Reading a Binding Site Through Its Variants: A Minibinder Against a PTS EIIB Domain

The most distinctive feature of this binding site is an arginine on a strand of the target, with a second arginine two residues further on. Together they give the site a strong positive charge. Around them lie a nonpolar patch centered on a phenylalanine, a short loop carrying a cysteine, an isoleucine and a threonine, and a glutamine that can form hydrogen bonds. A binder must suit charged, greasy and polar neighbors at once. The target is a PTS EIIB type-1 domain-containing protein from Actinomycetes, a member of a family that takes part in bacterial sugar uptake.

Target sequence: MPCDTATSRRRLVTQIAECEIDAGASSPEMKVTDMDKAAQILAGLGGADNIDDIEACITRLRVEVGDDALVDEQALTAAGAFGVMVQGSAVQVVVGPEADNLVDDIEDLMG

The binder is a minibinder, a small protein of 63 residues.

Starting design: SIFIFPPELLAEFAAAVNKKYPEITPVTAYIDPDVNPDATIVIDKDGTKYEVDDNLDSYRRIN

Here is the predicted structure of the unmutated complex.
């Protein structure tokens, strides 16, 4: 058996595993997941205690807050919102077509 | 203030509007909460403005 390409690639994979023993497990996930996005939006709205009502429309969340000063528009934009509109205690967060799923996730986080 | 839909949001919204109202082909969409927070303003390819309800239940020409 003069050479076996599969054996050579096996040894390279073993060396890579030694440096990054479990590449799948050692890849820290720095990206926002769906639940992390919902948590970031909840925090940007001032937390669960600040939300009197939340519902989804086609492209946006409609939120009634207790204290609009707690609403952090830059945090909401960083969470992936296309835009934020605040009118008194009424807050609209433009998130796109996943608005229904985000409201469900936010409500789950609020308990 | 006015929120103008970026291209990726506009593409999805325009497709939904055109599917329900084939006479409208949106090339721009925006929300003006000072005028009507419950509607989206749509500019058709021919320049006509429409006010489209939040749920796409109705629309009306405004120019």
């Amino acid at each position: 058996m003069p050479c076996d390409t599969a054996t050579s690639r096996r040894r390279l994979v073993t060396q890579i595993a030694e440096c990054e023993i479990d590449a799948g497990a050692s890849s820290p996930e720095m990206k926002v997941t769906d639940m992390d996005k919902a948590a970031q939006i909840l925090a940007g709205l001032g937390g669960a205690d600040n939300i009197d009502d939340i519902e989804a429309c086609i492209t946006r969340l409609r939120v009634e807050v207790g204290d609009d000063a707690l609403v952090d528009e830059q945090a909401l934009t960083a969470a992936g919102a296309f835009g934020v509109m605040v009118q008194g205690s009424a807050v609209q967060v433009v998130v796109g077509p996943e608005a229904d799923n985000l409201v469900d996730d936010i409500e789950d986080l609020m308990g | 203030s006015i929120f103008i839909f970026p291209p990726e949001l506009l593409a999805e919204f325009a497709a939904a509007v055109n599917k329900k109202y084939p006479e409208i082909t949106p090339v721009t969409a925006y929300i003006d909460p000072d005028v009507n927070p419950d509607a989206t303003i749509v500019i058709d390819k021919d320049g006509t403005k429409y006010e489209v309800d939040d749920n796409l239940d109705s629309y009306r020409r405004i120019n």

The structures and the binding outcomes alike are computed by a model that judges predicted interfaces; none is measured.

The arginines are Arg60 and Arg62 of the target, and the phenylalanine is Phe82. In the starting design, the binder's Phe3, Pro6 and Leu9 cover Phe82, Ile31 and Pro33 lie along Met85, and Asp38 and Asp54 offer negative charge to the arginines. Each variant below is compared with the parent, the best design so far.

1. The first substitution is asparagine in place of Thr40, on the binder's second strand, where threonine makes only slight contact with the target's Arg60. In this variant, the bond with the target is predicted to be stronger than in the parent. Asn40 now hydrogen-bonds to Arg60. Nearby, the binder's Asp54 gains a hydrogen bond to the backbone of Ile58 but gives up its salt bridge with Arg62. The likely reason is that asparagine's polar amide suits the arginine better. This variant becomes the parent.

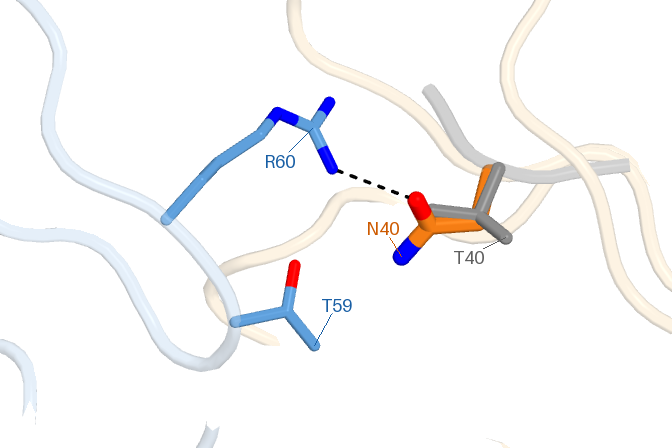
Asparagine (orange) in place of the binder's Thr40 (gray), with Thr59 and Arg60 of the target in blue. The close-ups each come from a single predicted structure, whose polar contacts are dashed; only those that persist from model to model count as bonds in the text.

2. Two substitutions come together: tryptophan in place of Phe3 and tyrosine in place of Asp54, both in binder loops. Phe3 rests against the target's Phe82, Gly83 and Val94. Asp54 forms a salt bridge with Arg60, hydrogen-bonds to Thr59 and to the backbone of Ile58 and Thr59, and touches Cys57. Swapped into the parent, the pair is predicted to impair binding to the target severely. The model settles on no reliable placement for either new side chain. Tyrosine has no negative charge to offer Arg60, a plausible part of the loss, but the two effects cannot be separated. The parent stays.

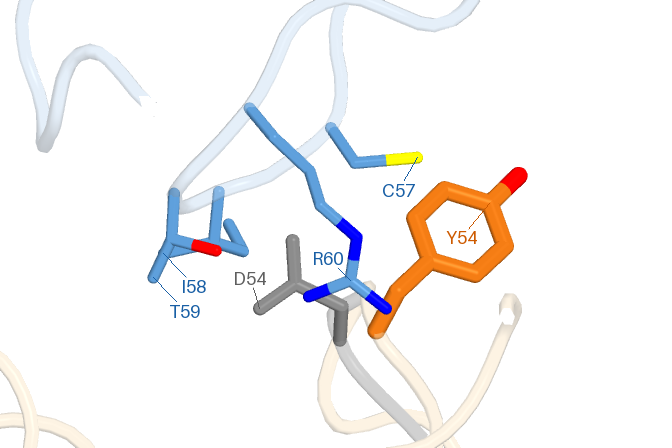
Tyrosine in place of the binder's Asp54, laid onto the earlier design's pose, near Cys57, Ile58, Thr59 and Arg60 of the target.

3. The same two positions change again, with glutamate in place of Phe3 and glutamate in place of Asp54. The parent's contacts there are as before: Phe3 on the nonpolar patch, Asp54 on Arg60 and the neighboring loop. I'd call this pair a clear loser for binding the target, with a large predicted drop. Neither glutamate is placed with confidence. At position 3 a charge replaces an aromatic ring beside nonpolar residues, which probably hurts; at position 54 the charge survives on a longer side chain. Which change matters more is unknown, and the parent is kept.

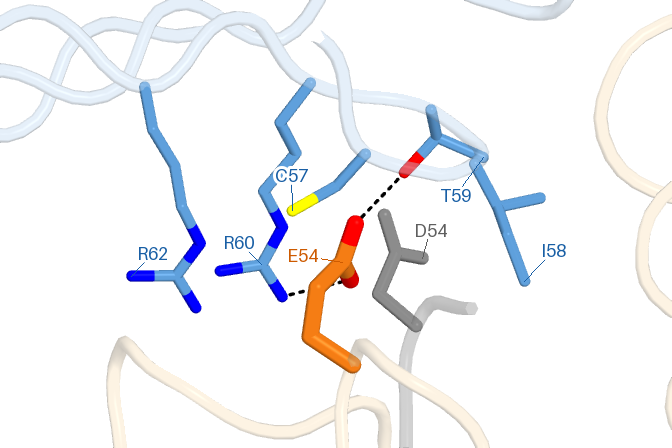
Glutamate in place of the binder's Asp54, near Cys57, Ile58, Thr59, Arg60 and Arg62 of the target.

4. Here valine takes the place of Pro6, in a loop, and glutamine the place of Glu8, at the start of the first helix. Both original residues lie against the target's Phe82. The likely effect is that predicted binding gets neither stronger nor weaker. Val6 and Gln8 both keep their contact with Phe82, though the binder's Pro37 loses a backbone hydrogen bond to Arg62. Phe82 apparently accepts either pair, since a nonpolar residue remains at 6 and contact does not depend on the charge at 8. The parent is unchanged.

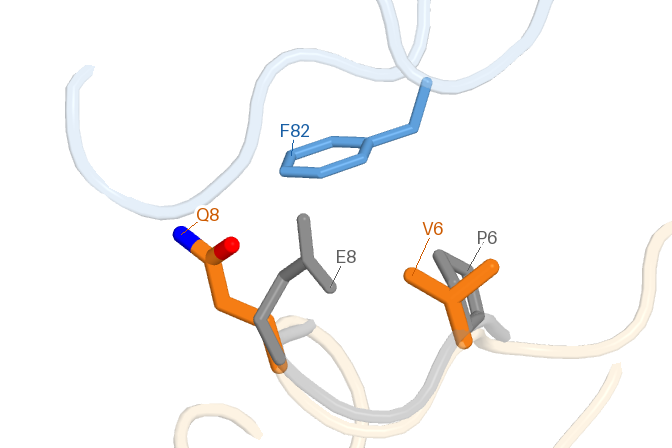
Valine in place of the binder's Pro6 and glutamine in place of Glu8, beside Phe82 of the target.

5. Alanine replaces Pro33, a loop residue that covers the target's Met85 and Gln87, while threonine replaces Asn40, which hydrogen-bonds to Arg60. In this variant, the bond with the target is predicted to be weaker than in the parent. The modelled positions of both new residues are uncertain. Alanine offers less surface to Met85, and threonine restores the starting residue at 40, so either could contribute. The parent carries on.

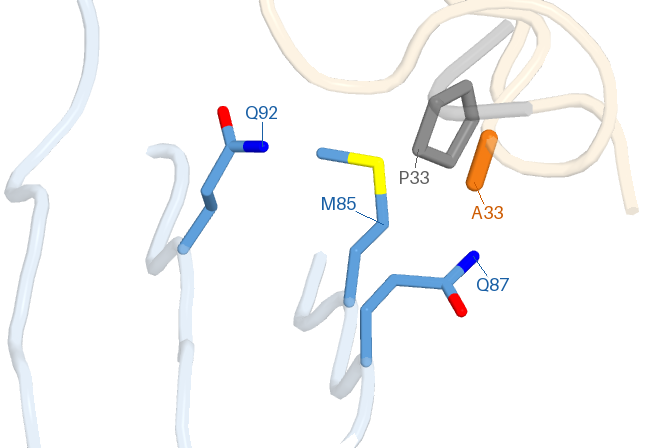
Alanine in place of the binder's Pro33, near Met85, Gln87 and Gln92 of the target.

6. Alanine now replaces Leu56, a loop residue near the binder's Asp54 that lightly brushes the target's Ile58. Swapped into the parent, this change is predicted to impair binding to the target. Ala56 still grazes Ile58, but the binder's Phe5 loses Thr59, and Asp54 loses both its contact with Ile58 and its hydrogen bond to that residue's backbone. The smaller side chain probably supports the surrounding loop less well. The parent remains.

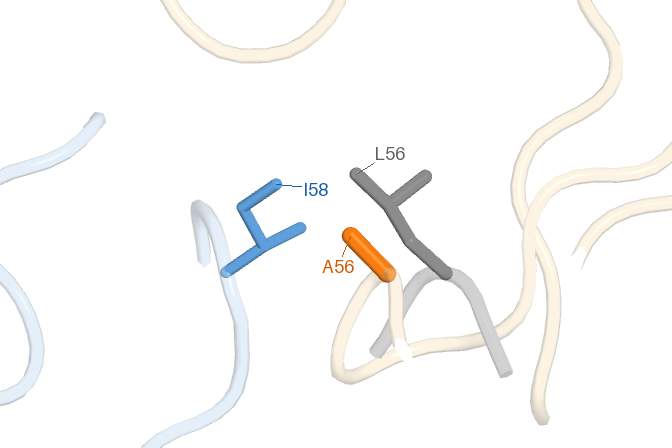
Alanine in place of the binder's Leu56, beside Ile58 of the target.

7. Position 40 returns with histidine in place of Asn40, whose hydrogen bond to the target's Arg60 is at stake. I'd call this substitution a loser for binding the target, as far as the prediction goes. His40 makes only marginal contact with Thr59. The binder's Asp54 regains a salt bridge with Arg62 but loses its hydrogen bonds to the backbone of Ile58 and Thr59. The bulkier ring probably does not replace what the amide offers Arg60. The parent holds.

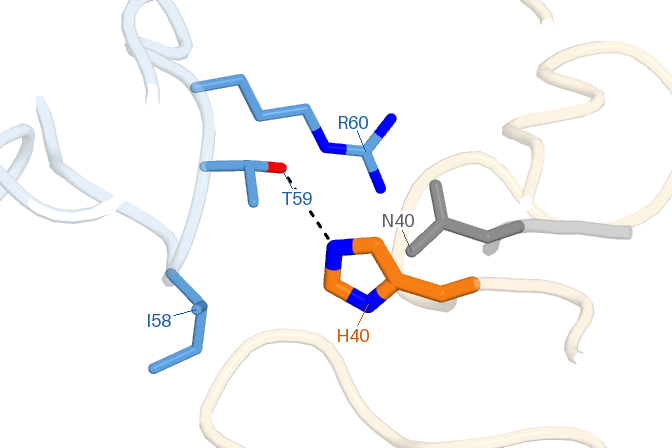
Histidine in place of the binder's Asn40, near Ile58, Thr59 and Arg60 of the target.

8. Asparagine replaces Asp38, which makes a salt bridge with the target's Arg62, and threonine replaces Ala39, whose backbone hydrogen-bonds to Arg60. The likely effect is that predicted binding gets neither stronger nor weaker. Asn38 stays against Arg62 and hydrogen-bonds to it, and Thr39 keeps the backbone bond; only Pro37's backbone bond to Arg62 disappears. A polar, uncharged group seems able to stand in for the aspartate here. The parent is retained.

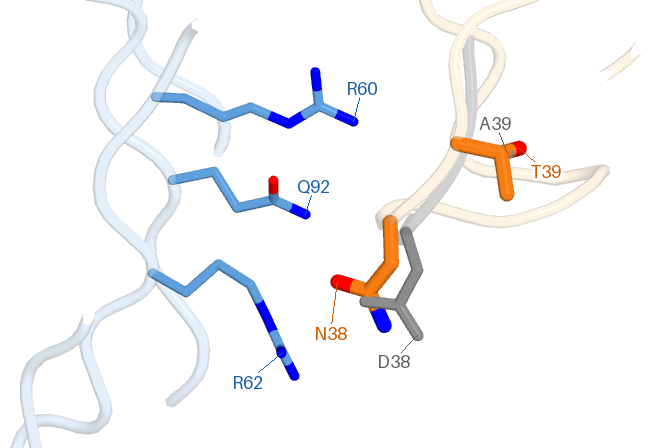
Asparagine in place of the binder's Asp38 and threonine in place of Ala39, near Arg60, Arg62 and Gln92 of the target.

9. Tyrosine takes the place of Leu9, a helix residue that sits against the target's Thr59 and Phe82. In this variant, the bond with the target is predicted to be weaker than in the parent. The new side chain has no dependable modelled position, so its contacts cannot be read. Tyrosine is larger than leucine and carries a polar hydroxyl, either of which may suit this nonpolar spot poorly. The parent stands.

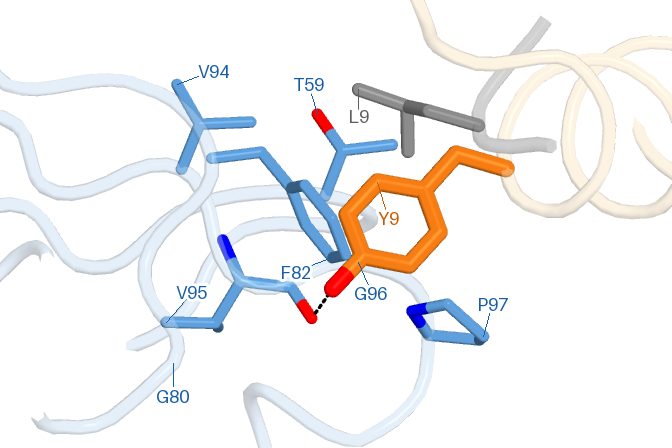
Tyrosine in place of the binder's Leu9, near Thr59, Gly80, Phe82, Val94, Val95, Gly96 and Pro97 of the target.

10. Asparagine replaces Asp54, this time alone. The aspartate holds Arg60 by a salt bridge and the target's Ile58 and Thr59 by hydrogen bonds. Swapped into the parent, the change is predicted to impair binding to the target. Asn54 keeps contact with Cys57 and a hydrogen bond to Arg60, but the links to Ile58 and Thr59 go, as does Phe5's contact with Thr59. Because the two side chains are close in size, the missing negative charge is the likely cause. The parent is not replaced.

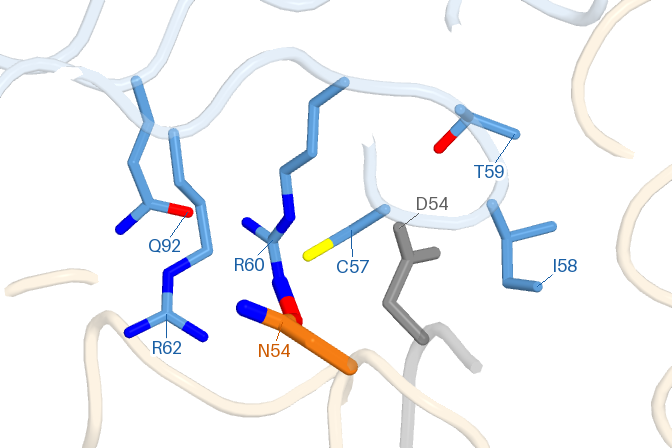
Asparagine in place of the binder's Asp54, near Cys57, Ile58, Thr59, Arg60, Arg62 and Gln92 of the target.

11. Isoleucine replaces Glu8, which touches the target's Phe82, and serine replaces Pro37, whose backbone hydrogen-bonds to Arg60, Arg62 and Gln92. I'd call this pair neutral for binding the target, by prediction. Ile8 still meets Phe82. Ser37 keeps the backbone bonds to Arg60 and Gln92, loses the one to Arg62 and adds a hydrogen bond to Gln87. Gains and losses may simply offset each other. The parent continues.

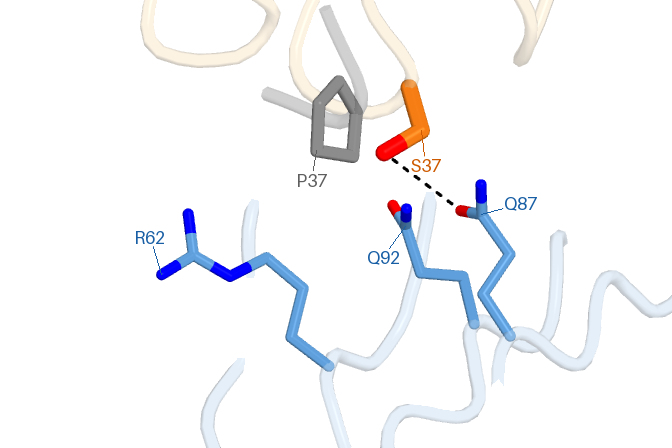
Serine in place of the binder's Pro37, near Arg62, Gln87 and Gln92 of the target.

12. Methionine replaces Ala16, a helix residue with no steady contact with the target, and leucine replaces Asp38, which is paired with Arg62. The likely effect is that binding gets much stronger, a large predicted gain. Met16 reaches the target's Ile58 and Pro97. Leu38 loses the salt bridge yet still lies against Arg62. The added nonpolar contact from methionine is a plausible reason, but the two changes are not tested apart. This variant is the new parent.

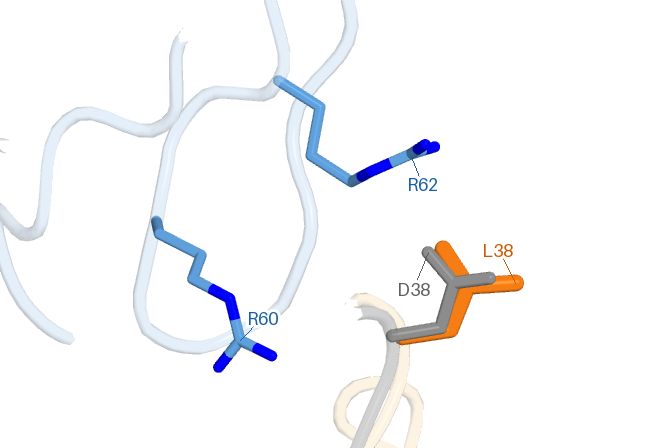
Leucine in place of the binder's Asp38, near Arg60 and Arg62 of the target.

13. Arginine replaces Val35, a loop residue without steady contact with the target. In this variant, the bond with the target is predicted to be far weaker than in the parent. The arginine has no trustworthy modelled position, so the contacts do not explain the fall. One possibility is that another positive charge is unwelcome in a binder facing two arginines. The parent stays in place.

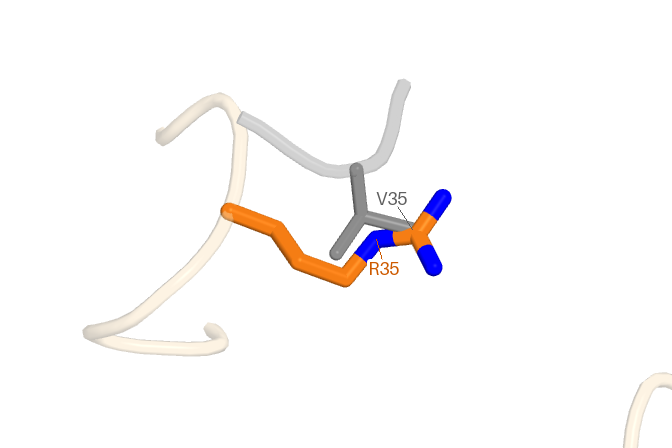
Arginine in place of the binder's Val35, laid onto the earlier design's pose, with no target residue close enough to be drawn.

14. Arginine replaces Lys20, a helix residue that does not steadily touch the target. Swapped into the parent, the change is predicted to impair binding to the target badly. Arg20 makes no steady contact either, but the binder's Phe5 and Phe13 both lose Thr59, and Asp54 loses its backbone-to-backbone hydrogen bond with Ile58. Charge is conserved, and the contacts do not show why so distant a change has this effect. The parent is kept.

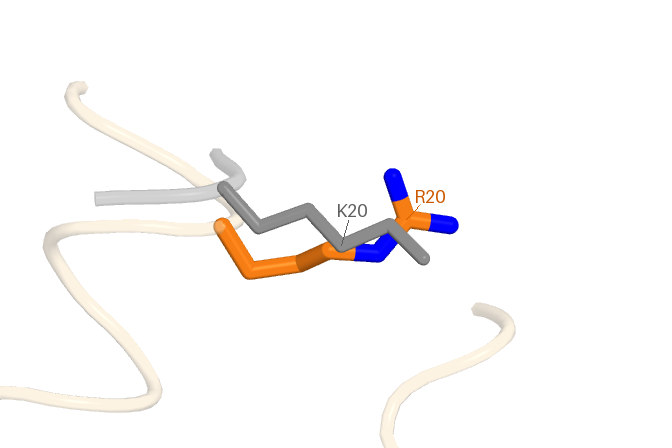
Arginine in place of the binder's Lys20, with no target residue close enough to be drawn.

15. Lysine replaces both Pro37, whose backbone bonds to the target's Arg60 and Gln92, and Asp54, the partner of Arg60. I'd call this pair a heavy loser for binding the target, again by prediction. Lys54 finds a salt bridge with the target's Glu55 and still touches Cys57, but the link to Arg60 is gone. Lys37 loses Gln92, Leu38 loses Arg62, and Ala39 loses its backbone bond to Arg60. Positive charge beside Arg60 is the likely problem, though the shares of the two lysines are unknown. The parent survives.

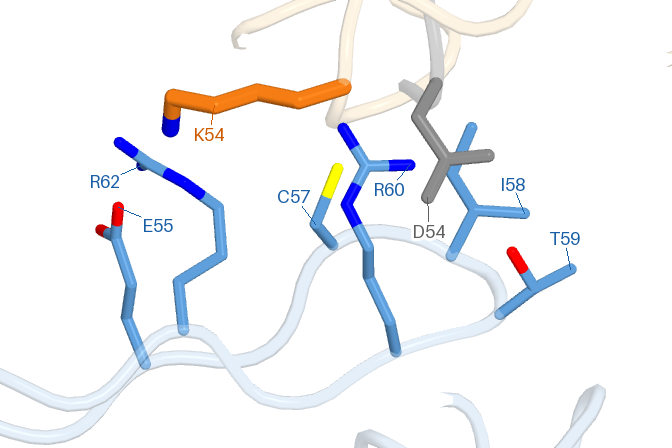
Lysine in place of the binder's Asp54, near Glu55, Cys57, Ile58, Thr59, Arg60 and Arg62 of the target.

16. Asparagine replaces Glu12, a helix residue resting on the target's Pro97, and lysine replaces Thr28, on the first strand, which has no steady target contact. The likely effect is that binding gets stronger, by prediction. Asn12 still rests on Pro97, and Lys28 still touches nothing steadily. The contacts therefore do not explain the gain, nor can it be assigned to either change. This variant becomes the parent.

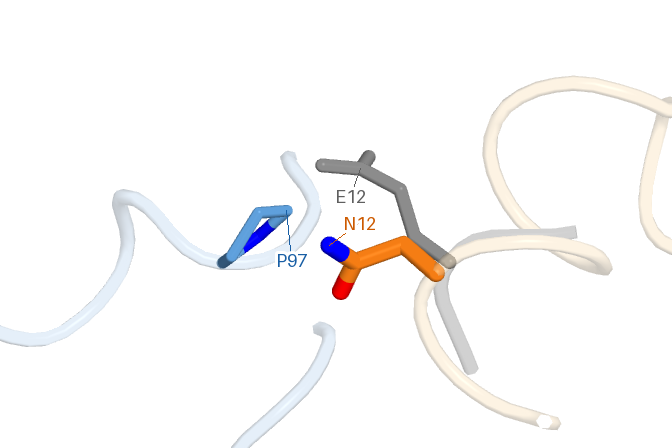
Asparagine in place of the binder's Glu12, beside Pro97 of the target.

The best design overall is this last parent. It carries Asn12, Met16, Lys28, Leu38 and Asn40, and its predicted binding is far stronger than that of the starting design.

Final design: SIFIFPPELLANFAAMVNKKYPEITPVKAYIDPDVNPLANIVIDKDGTKYEVDDNLDSYRRIN

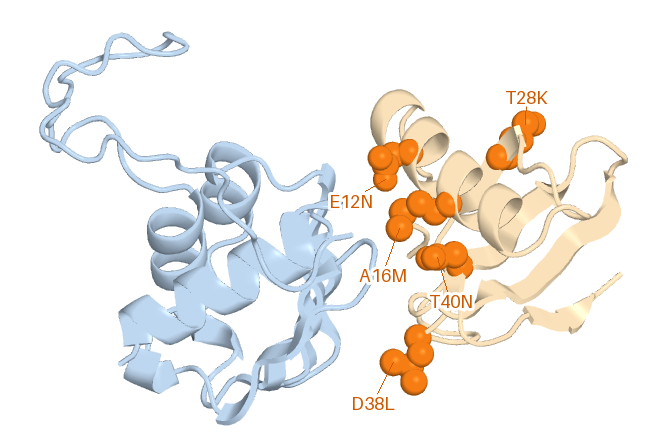
The whole final complex, with the target in pale blue, the binder in pale orange and the side chains that differ from the start as orange spheres.

What does this target want from a binder? The predictions favor, above all, an aspartate at position 54 to meet Arg60 and the loop from Cys57 to Thr59. Asparagine alone weakens predicted binding there, and tyrosine, glutamate and lysine fare badly too, though always with a second change. At position 40, asparagine is preferred to the original threonine and to histidine. Position 38 beside Arg62 is more forgiving: asparagine costs nothing when paired with Thr39, and leucine belongs to a much improved pair.

Against the nonpolar surface, the predictions favor leucine at 9 rather than tyrosine, and leucine at 56 rather than alanine. Phenylalanine at 3 and proline at 33 look worth keeping, but their replacements were tested only in company. Positions 6 and 8 tolerate change while contact with Phe82 persists, and position 37 tolerates serine. Methionine at 16 is promising, without separate proof.

The changes to avoid are loss of negative charge at 54 and arginine at 20 or 35. Those last two positions lie outside the steady contacts, a reminder that a residue need not touch the target to matter in the prediction.